User: The target is a DUF3791 domain-containing protein from Bacillota, possibly just one domain of it.
Target sequence: MLSVRSVGKKCRKNGEESDERTEKKISFTVACVNEFARRHNIGIQESFRYLFRFKGIDFIKENYEVEHTLDFETIVEDFGILCRKNGGIL
Starting antibody Fv: VH: QVQLVQSGAEVKKPGASVKVSCKASGYTFLNYVINWMRQAPGQGLEWMGWIYPSKGYTTYADKFQGRVTFTLDTSISTAYMELSRLRSDDTAVYYCARQDVTDVEGLDYWGQGTLVTVSS VL: DVVMTQSPLSLPVTLGQPASISCRSSQSLVYGDGETGLHWYLQKPGQSPQLLIYLVSNRASGVPDRFSGSGSGTDFTLKISRVEAEDVGVYYCMQAFQAPYTFGQGTKLEIK

Predicted structure:
């Protein structure tokens, strides 16, 4: 399991995101989905659908630079707040 | 087998409070939200809010904010709606209905309704 | 608040004929995953409402295939291909996209 505090090395090309950074964002997103599922006692597929539906996946993408530096308890709480503003209940 | 059974009809005077119960069976109570709606005689449906048993989260429609309280007794899988400072226009049938917390598939099971009559 | 507007409000129909009910929302009901938070309920005389169609077009368990839903964004339609006597009642559309959840005014379907 990749650490949520993992910070991508600065390897950016002009205007493009590096393969290494893209892989870290994907791994982080997967970890977030898993932790949200665990916190709420729901399946991983349900967790992903919920986060996708209520803009949680977008939140992860848009806030990666901050969120990946936090512990999962804080991250999952942020998801809860964001998703509830967008119609979610969890 | 999913069932929501509500308490019986109530007659109240203006200014009183009423507490309606909604006992759930046939499913895992903590996994579903309980919504409350009402329907005045001859009128349409009006949403009052919901409560999520697992977390105790509540949302109240603005119209009822300050007058309605949702509570739970999870040991008997029961939700409660209490409406205070009753007025004659609170006369309605009150419904509970469940909603999946992860799926937005609507309110799939409803209680039988509880008539609350508010008269002087 | 999202306003839900139904038409017609009264719908007399001959047995065996099709029926169509329109519902319009004052804003988009589309979630991030592309699904749409619009549902239909039927309240038969003297009964509680029952879920008929969820997420625009999905029939709830036990709902006959003569019922179908369609629409997108803000405009929605419930259709009954051949009305039967048991279909009498009041039909409501509802949005559960955002709180407060809101219902249309209802469409009373009657056999003429």
């Amino acid at each position: 399991m990749l650490s949520v505090r993992s910070v991508g090395k600065k390897c950016r090309k002009n205007g493009e995101e590096s393969d290494e950074r893209t892989e870290k964002k994907i791994s982080f997103t997967v970890a977030c989905v898993n932790e949200f599922a665990r916190r709420h006692n729901i399946g991983i597929q349900e967790s992903f659908r919920y986060l996708f539906r209520f803009k949680g996946i977008d939140f992860i993408k848009e806030n990666y630079e901050v969120e990946h530096t936090l512990d999962f308890e804080t991250i999952v709480e942020d998801f809860g707040i964001l998703c509830r503003k967008n119609g979610g209940i969890l | 087998q999913v069932q929501l059974v509500q308490s019986g009809a109530e007659v109240k005077k203006p200014g009183a409070s009423v507490k309606v119960s909604c006992k759930a069976s046939g499913y895992t109570f903590l996994n579903y939200v309980i919504n409350w709606m009402r329907q005045a005689p001859g009128q349409g449906l009006e949403w009052m809010g919901w409560i999520y048993p697992s977390k105790g989260y509540t949302t109240y429609a603005d119209k009822f904010q300050g007058r309605v309280t949702f509570t739970l007794d999870t040991s008997i899988s029961t939700a409660y709606m209490e409406l205070s400072r009753l007025r004659s226009d609170d006369t309605a049938v009150y419904y509970c209905a469940r909603q999946d917390v992860t799926d937005v598939e609507g309110l799939d099971y409803w209680g039988q309704g509880t008539l609350v009559t508010v008269s002087s | 608040d999202v306003v839900m507007t139904q038409s017609p409000l009264s719908l007399p129909v001959t047995l065996g004929q099709p029926a169509s009910i329109s519902c319009r929302s004052s804003q988009s009901l589309v979630y991030g995953d592309g699904e749409t938070g619009l549902h239909w309920y039927l309240q038969k005389p003297g009964q509680s409402p029952q879920l008929l169609i969820y997420l625009v077009s999905n029939r709830a368990s036990g709902v006959p295939d003569r019922f179908s839903g369609s629409g997108s964004g803000t405009d929605f339609t419930l259709k009954i291909s051949r009305v039967e006597a048991e279909d009498v009642g009041v039909y409501y559309c509802m949005q559960a996209f955002q709180a407060p959840y809101t219902f249309g005014q209802g469409t009373k379907l009657e056999i003429k």
Where is the site?

Model: It spans target helix residues, including Phe52, Arg53 and Phe54, and the terminal loop ending in Ile89 and Leu90. Numbering runs sequentially along each chain, not by an antibody scheme. All structures and binding effects here are computed, not measured. Each mutant is compared with the parent, the best design so far.

User: Explain what heavy-chain p.Gln99Trp + p.Val101Leu does to binding.

Model: It severely impairs predicted binding. In the parent, both CDR-H3 residues lie against target Ile89, and Val101 also meets target Leu90. The mutant has no reliable pose. Extra bulk may crowd the target's tail, but neither edit can be blamed alone.

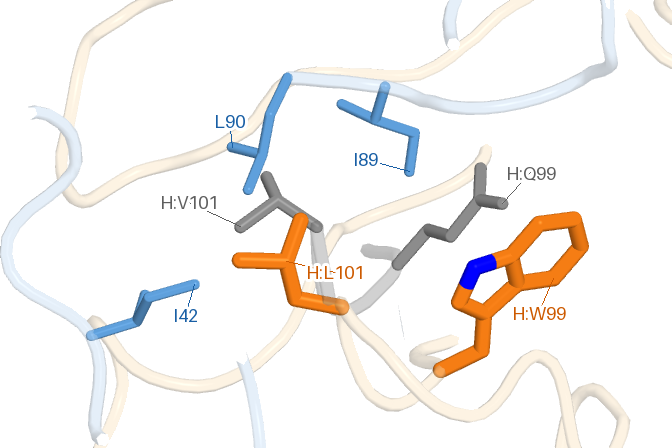
Heavy-chain p.Gln99Trp + p.Val101Leu, with old side chains gray, new ones orange, and target Ile42, Ile89 and Leu90 blue. The close-ups each come from a single predicted structure, whose polar contacts are dashed; the discussion ignores those that don't recur across predictions.

User: Describe the change in predicted affinity resulting from heavy-chain p.Val104Leu.

Model: Predicted affinity rises, and this mutant becomes the parent. The CDR-H3 valine touches target Arg53 and Phe54, whereas leucine reaches Phe54, Gly88 and Ile89. Target Arg53 gains a backbone hydrogen bond from heavy-chain Asp103 and a salt bridge with heavy-chain Glu105. These may outweigh the packing lost at heavy-chain Tyr57 and Gln99.

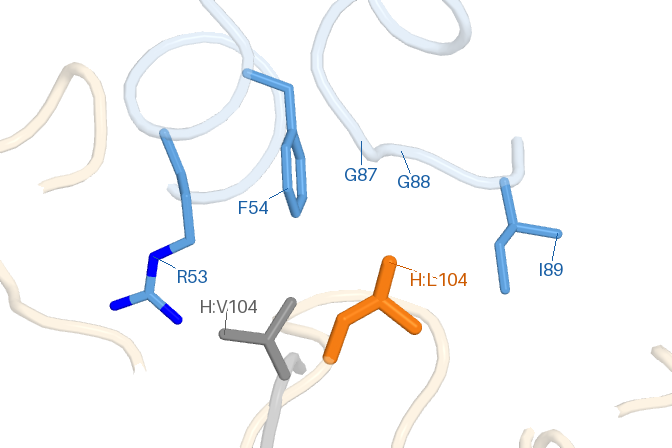
Heavy-chain p.Val104Leu beside target Arg53, Phe54, Gly88 and Ile89.

User: Light-chain p.Gly32Ser would impair recognition of the target. True?

Model: True, recognition is predicted to suffer. Serine keeps this CDR-L1 glycine's backbone hydrogen bond with target Arg53 and adds bonds to the target backbone at Phe52, Arg53 and Lys55. However, the heavy-chain Glu105 salt bridge disappears, so the new bonds may not repay the disturbance nearby.

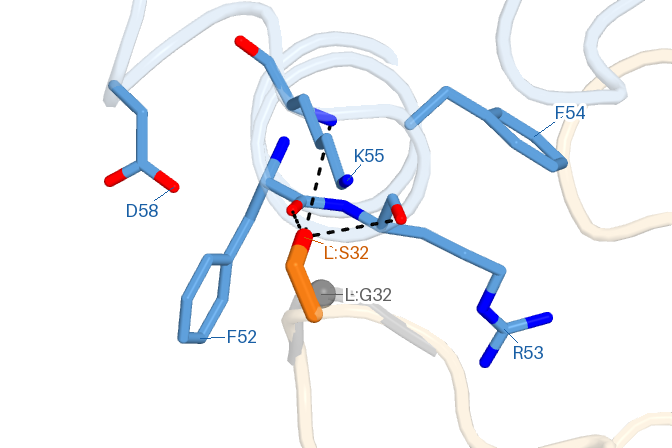
Light-chain p.Gly32Ser beside target Phe52, Arg53 and Lys55.

User: Explain what light-chain p.Tyr31Asp does to binding.

Model: It greatly impairs modelled binding. This CDR-L1 tyrosine rests on target Arg53 and Phe54; with aspartate, no dependable pose emerges. A negative charge near arginine apparently cannot replace the ring's broad packing surface.

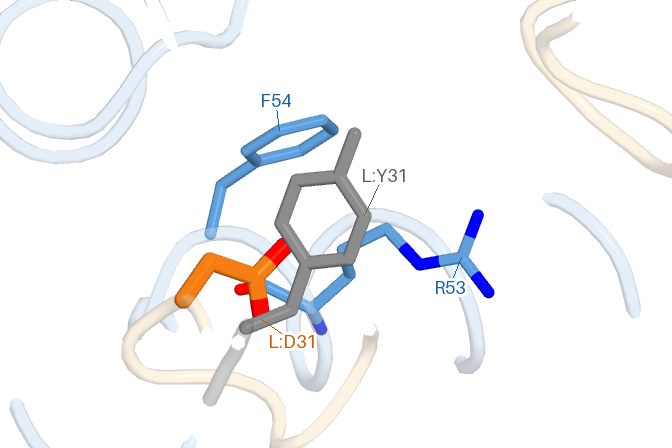
Light-chain p.Tyr31Asp laid onto the parent's pose, with target Arg53 and Phe54.

User: How does predicted affinity change with heavy-chain p.Tyr52Leu + light-chain p.Tyr31His?

Model: Predicted affinity falls. In CDR-H2, leucine retains tyrosine's contact with target Ile89 but misses Leu90. Histidine still meets target Arg53 and Phe54. Elsewhere, heavy-chain Val101 leaves target Ile89 and heavy-chain Glu105 loses its salt bridge. Smaller side chains may cover the site less well, though each edit's share is unknown.

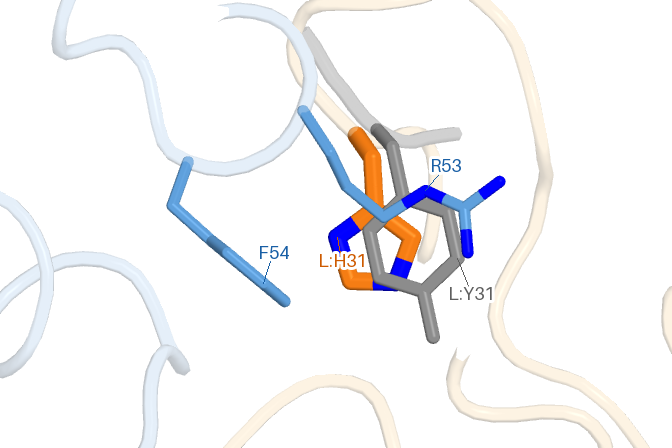
Light-chain p.Tyr31His beside target Arg53 and Phe54.

User: Heavy-chain p.Trp50Ile would impair recognition. True?

Model: True, predicted recognition is far poorer. The CDR-H2 tryptophan presses against target Ile89, and the mutant cannot be placed with confidence. Isoleucine is hydrophobic too, which suggests that the ring's size and flat shape matter.

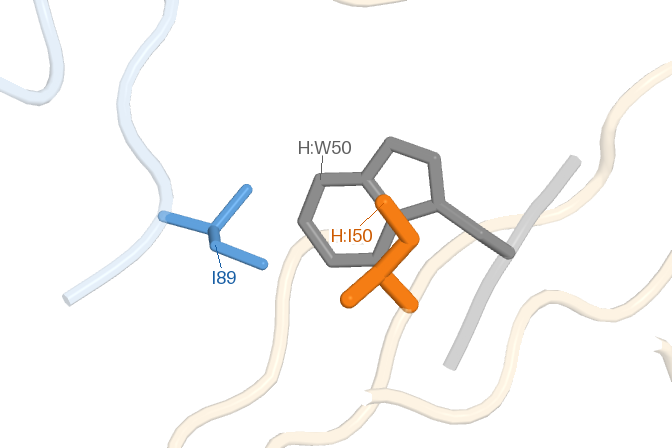
Heavy-chain p.Trp50Ile beside target Ile89.

User: What does light-chain p.Tyr31Gln do to binding?

Model: It impairs predicted binding. Glutamine still lies against target Arg53 and adds a hydrogen bond to it, but gives up tyrosine's contact with Phe54. The heavy-chain Glu105 salt bridge also goes. A polar bond seems a poor trade for aromatic packing here.

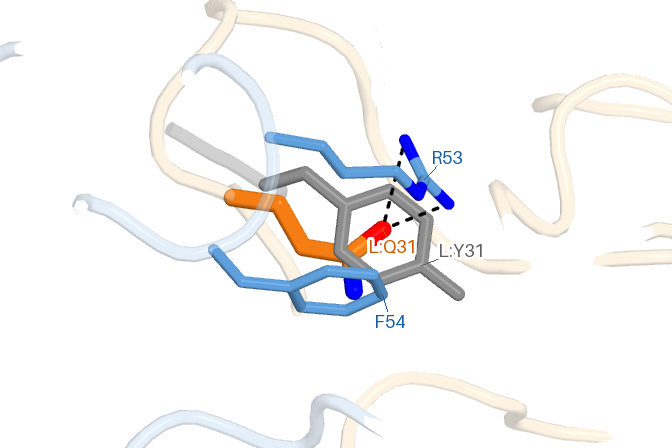
Light-chain p.Tyr31Gln beside target Arg53 and Phe54.

User: Describe the change in predicted affinity with light-chain p.Tyr31Arg.

Model: Predicted affinity falls sharply, and there is no trustworthy pose to inspect. Arginine removes the ring that covers target Arg53 and Phe54, and its positive charge may also repel Arg53.

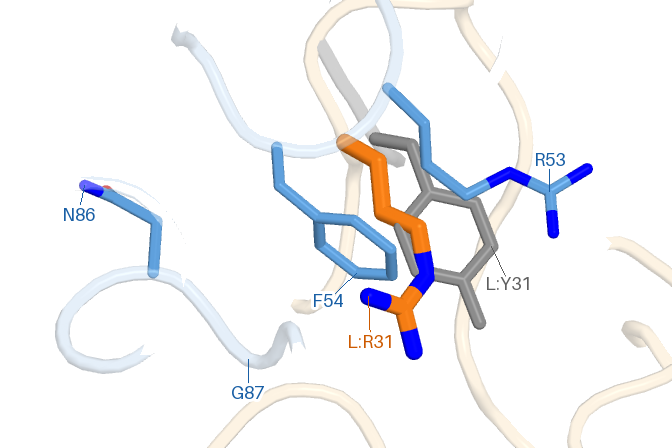
Light-chain p.Tyr31Arg beside target Arg53, Phe54, Asn86 and Gly87.

User: Light-chain p.Tyr31Asn would impair recognition. True?

Model: True, modelled recognition is severely impaired, leaving the pose uncertain. Asparagine is neutral, so charge alone cannot explain the losses at this position. It is probably too short and polar to span target Arg53 and Phe54 as tyrosine does.

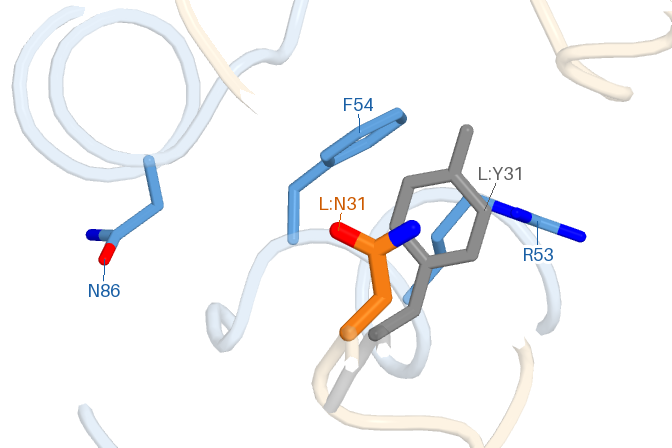
Light-chain p.Tyr31Asn beside target Arg53, Phe54 and Asn86.

User: Explain what heavy-chain p.Val33Trp does to binding.

Model: It weakens predicted binding. The CDR-H1 valine touches target Ile89; tryptophan reaches Leu90 too, but the pose shifts. Despite new contacts at target Arg39 and His40, heavy-chain Tyr52 and Val101 lose target Ile89, and heavy-chain Leu104 loses target Phe54. The large ring appears to displace its neighbours.

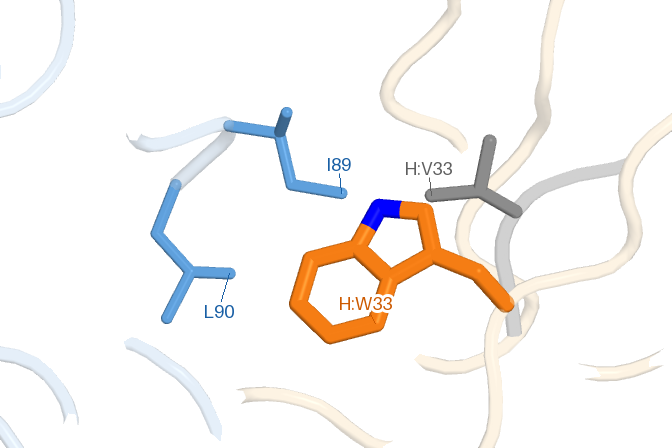
Heavy-chain p.Val33Trp beside target Ile89 and Leu90.

User: How does predicted affinity respond to light-chain p.Tyr31His + p.Leu55Pro?

Model: Predicted affinity drops steeply, and no convincing complex emerges. In the parent, the tyrosine covers target Arg53 and Phe54, while the CDR-L2 leucine only grazes Arg53. Proline could distort its loop and histidine offers less surface, but their effects cannot be separated.

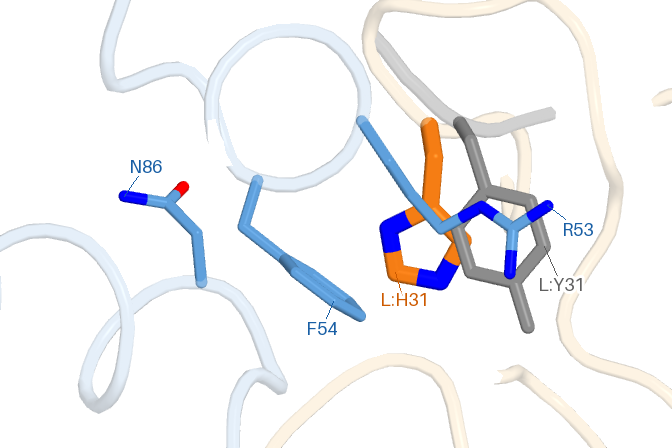
Light-chain p.Tyr31His beside target Arg53, Phe54 and Asn86.

User: Light-chain p.Asp33Gly would impair recognition. True?

Model: True, recognition is expected to be much worse. This CDR-L1 aspartate sits against target Phe52 and Arg53 and forms a salt bridge with the latter; glycine merely brushes Phe52. Target Arg53 also loses its bridge to heavy-chain Glu105, and a new one with light-chain Glu35 apparently cannot compensate.

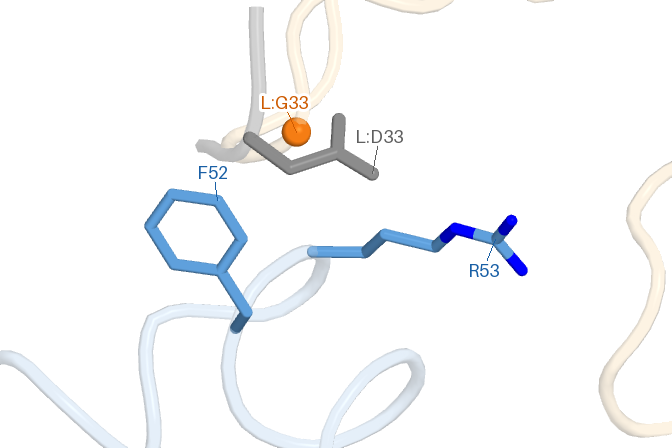
Light-chain p.Asp33Gly beside target Phe52 and Arg53.

User: What does heavy-chain p.Asp103Thr do to binding?

Model: It enhances predicted binding and joins heavy-chain Leu104 in the parent. Either residue at this CDR-H3 position makes a backbone hydrogen bond to target Arg53, which needs no particular side chain. The unchanged contacts do not explain the gain.

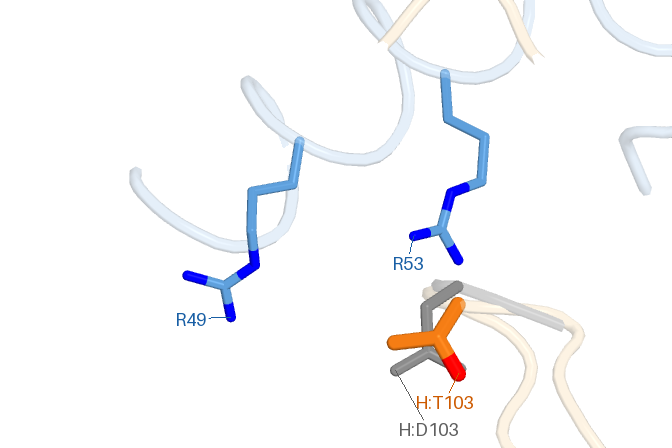
Heavy-chain p.Asp103Thr beside target Arg49 and Arg53.

User: Describe the change in predicted affinity with heavy-chain p.Val33Ala + p.Leu104Val.

Model: Predicted affinity rises, and both edits enter the parent. Alanine largely gives up valine's contact with target Ile89, while heavy-chain Val104 keeps target Phe54 and Ile89 but drops Gly88. Heavy-chain Tyr57 regains target Arg84, light-chain Glu35 meets target Arg53, and heavy-chain Thr102 leaves target Glu46. Less bulk may let the loops settle better, but neither edit is tested alone on this parent.

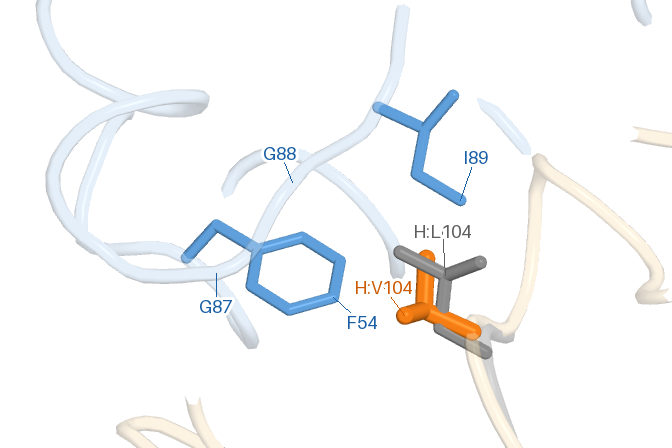
Heavy-chain p.Leu104Val beside target Phe54, Gly88 and Ile89.

User: Heavy-chain p.Gln99Arg would impair recognition. True?

Model: True, predicted recognition declines. Both glutamine and arginine scarcely reach target Ile89, so the effect is probably indirect. Although some packing is gained elsewhere, heavy-chain Val104 leaves target Ile89 and heavy-chain Glu105 loses its salt bridge. The longer, charged side chain may unsettle CDR-H3.

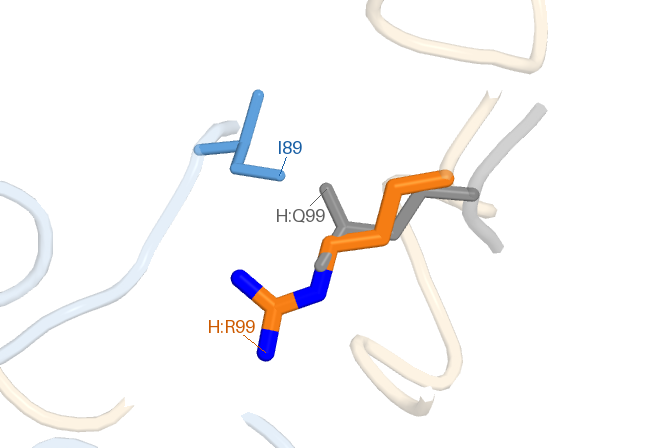
Heavy-chain p.Gln99Arg beside target Ile89.

User: Which design comes out best overall?

Model: The one carrying heavy-chain p.Val33Ala + p.Asp103Thr, with heavy-chain position 104 back at its starting valine. It is predicted to bind far better than the start, with a confidently modelled interface.
Final sequence: VH: QVQLVQSGAEVKKPGASVKVSCKASGYTFLNYAINWMRQAPGQGLEWMGWIYPSKGYTTYADKFQGRVTFTLDTSISTAYMELSRLRSDDTAVYYCARQDVTTVEGLDYWGQGTLVTVSS VL: DVVMTQSPLSLPVTLGQPASISCRSSQSLVYGDGETGLHWYLQKPGQSPQLLIYLVSNRASGVPDRFSGSGSGTDFTLKISRVEAEDVGVYYCMQAFQAPYTFGQGTKLEIK

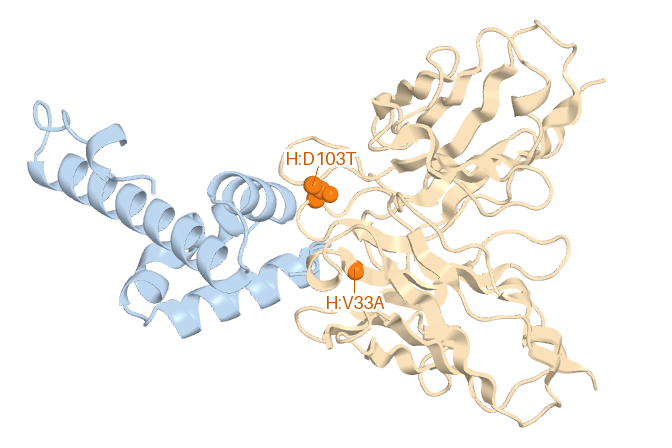
The final complex, with the target pale blue, the binder pale orange, and heavy-chain p.Val33Ala + p.Asp103Thr as orange spheres.

User: What does this target want from a binder?

Model: The predictions favor holding two patches. At the target's hydrophobic tail, Ile89 and Leu90, they favor aromatic heavy-chain Trp50 and Tyr52 beside compact Val101. An aliphatic residue at heavy-chain 104 links the tail to target Phe54; whether valine or leucine suits it may depend on its neighbours.

Around target Arg53 and Phe54, they favor the ring of light-chain Tyr31, backbone hydrogen bonds from light-chain Gly32 and heavy-chain Thr103, and acidic partners at light-chain Asp33 and heavy-chain Glu105.

They argue for keeping heavy-chain 33 small, and against enlarging heavy-chain Gln99, trading light-chain Tyr31 for a polar or charged side chain, or adding local contacts at the cost of the existing salt bridges to target Arg53.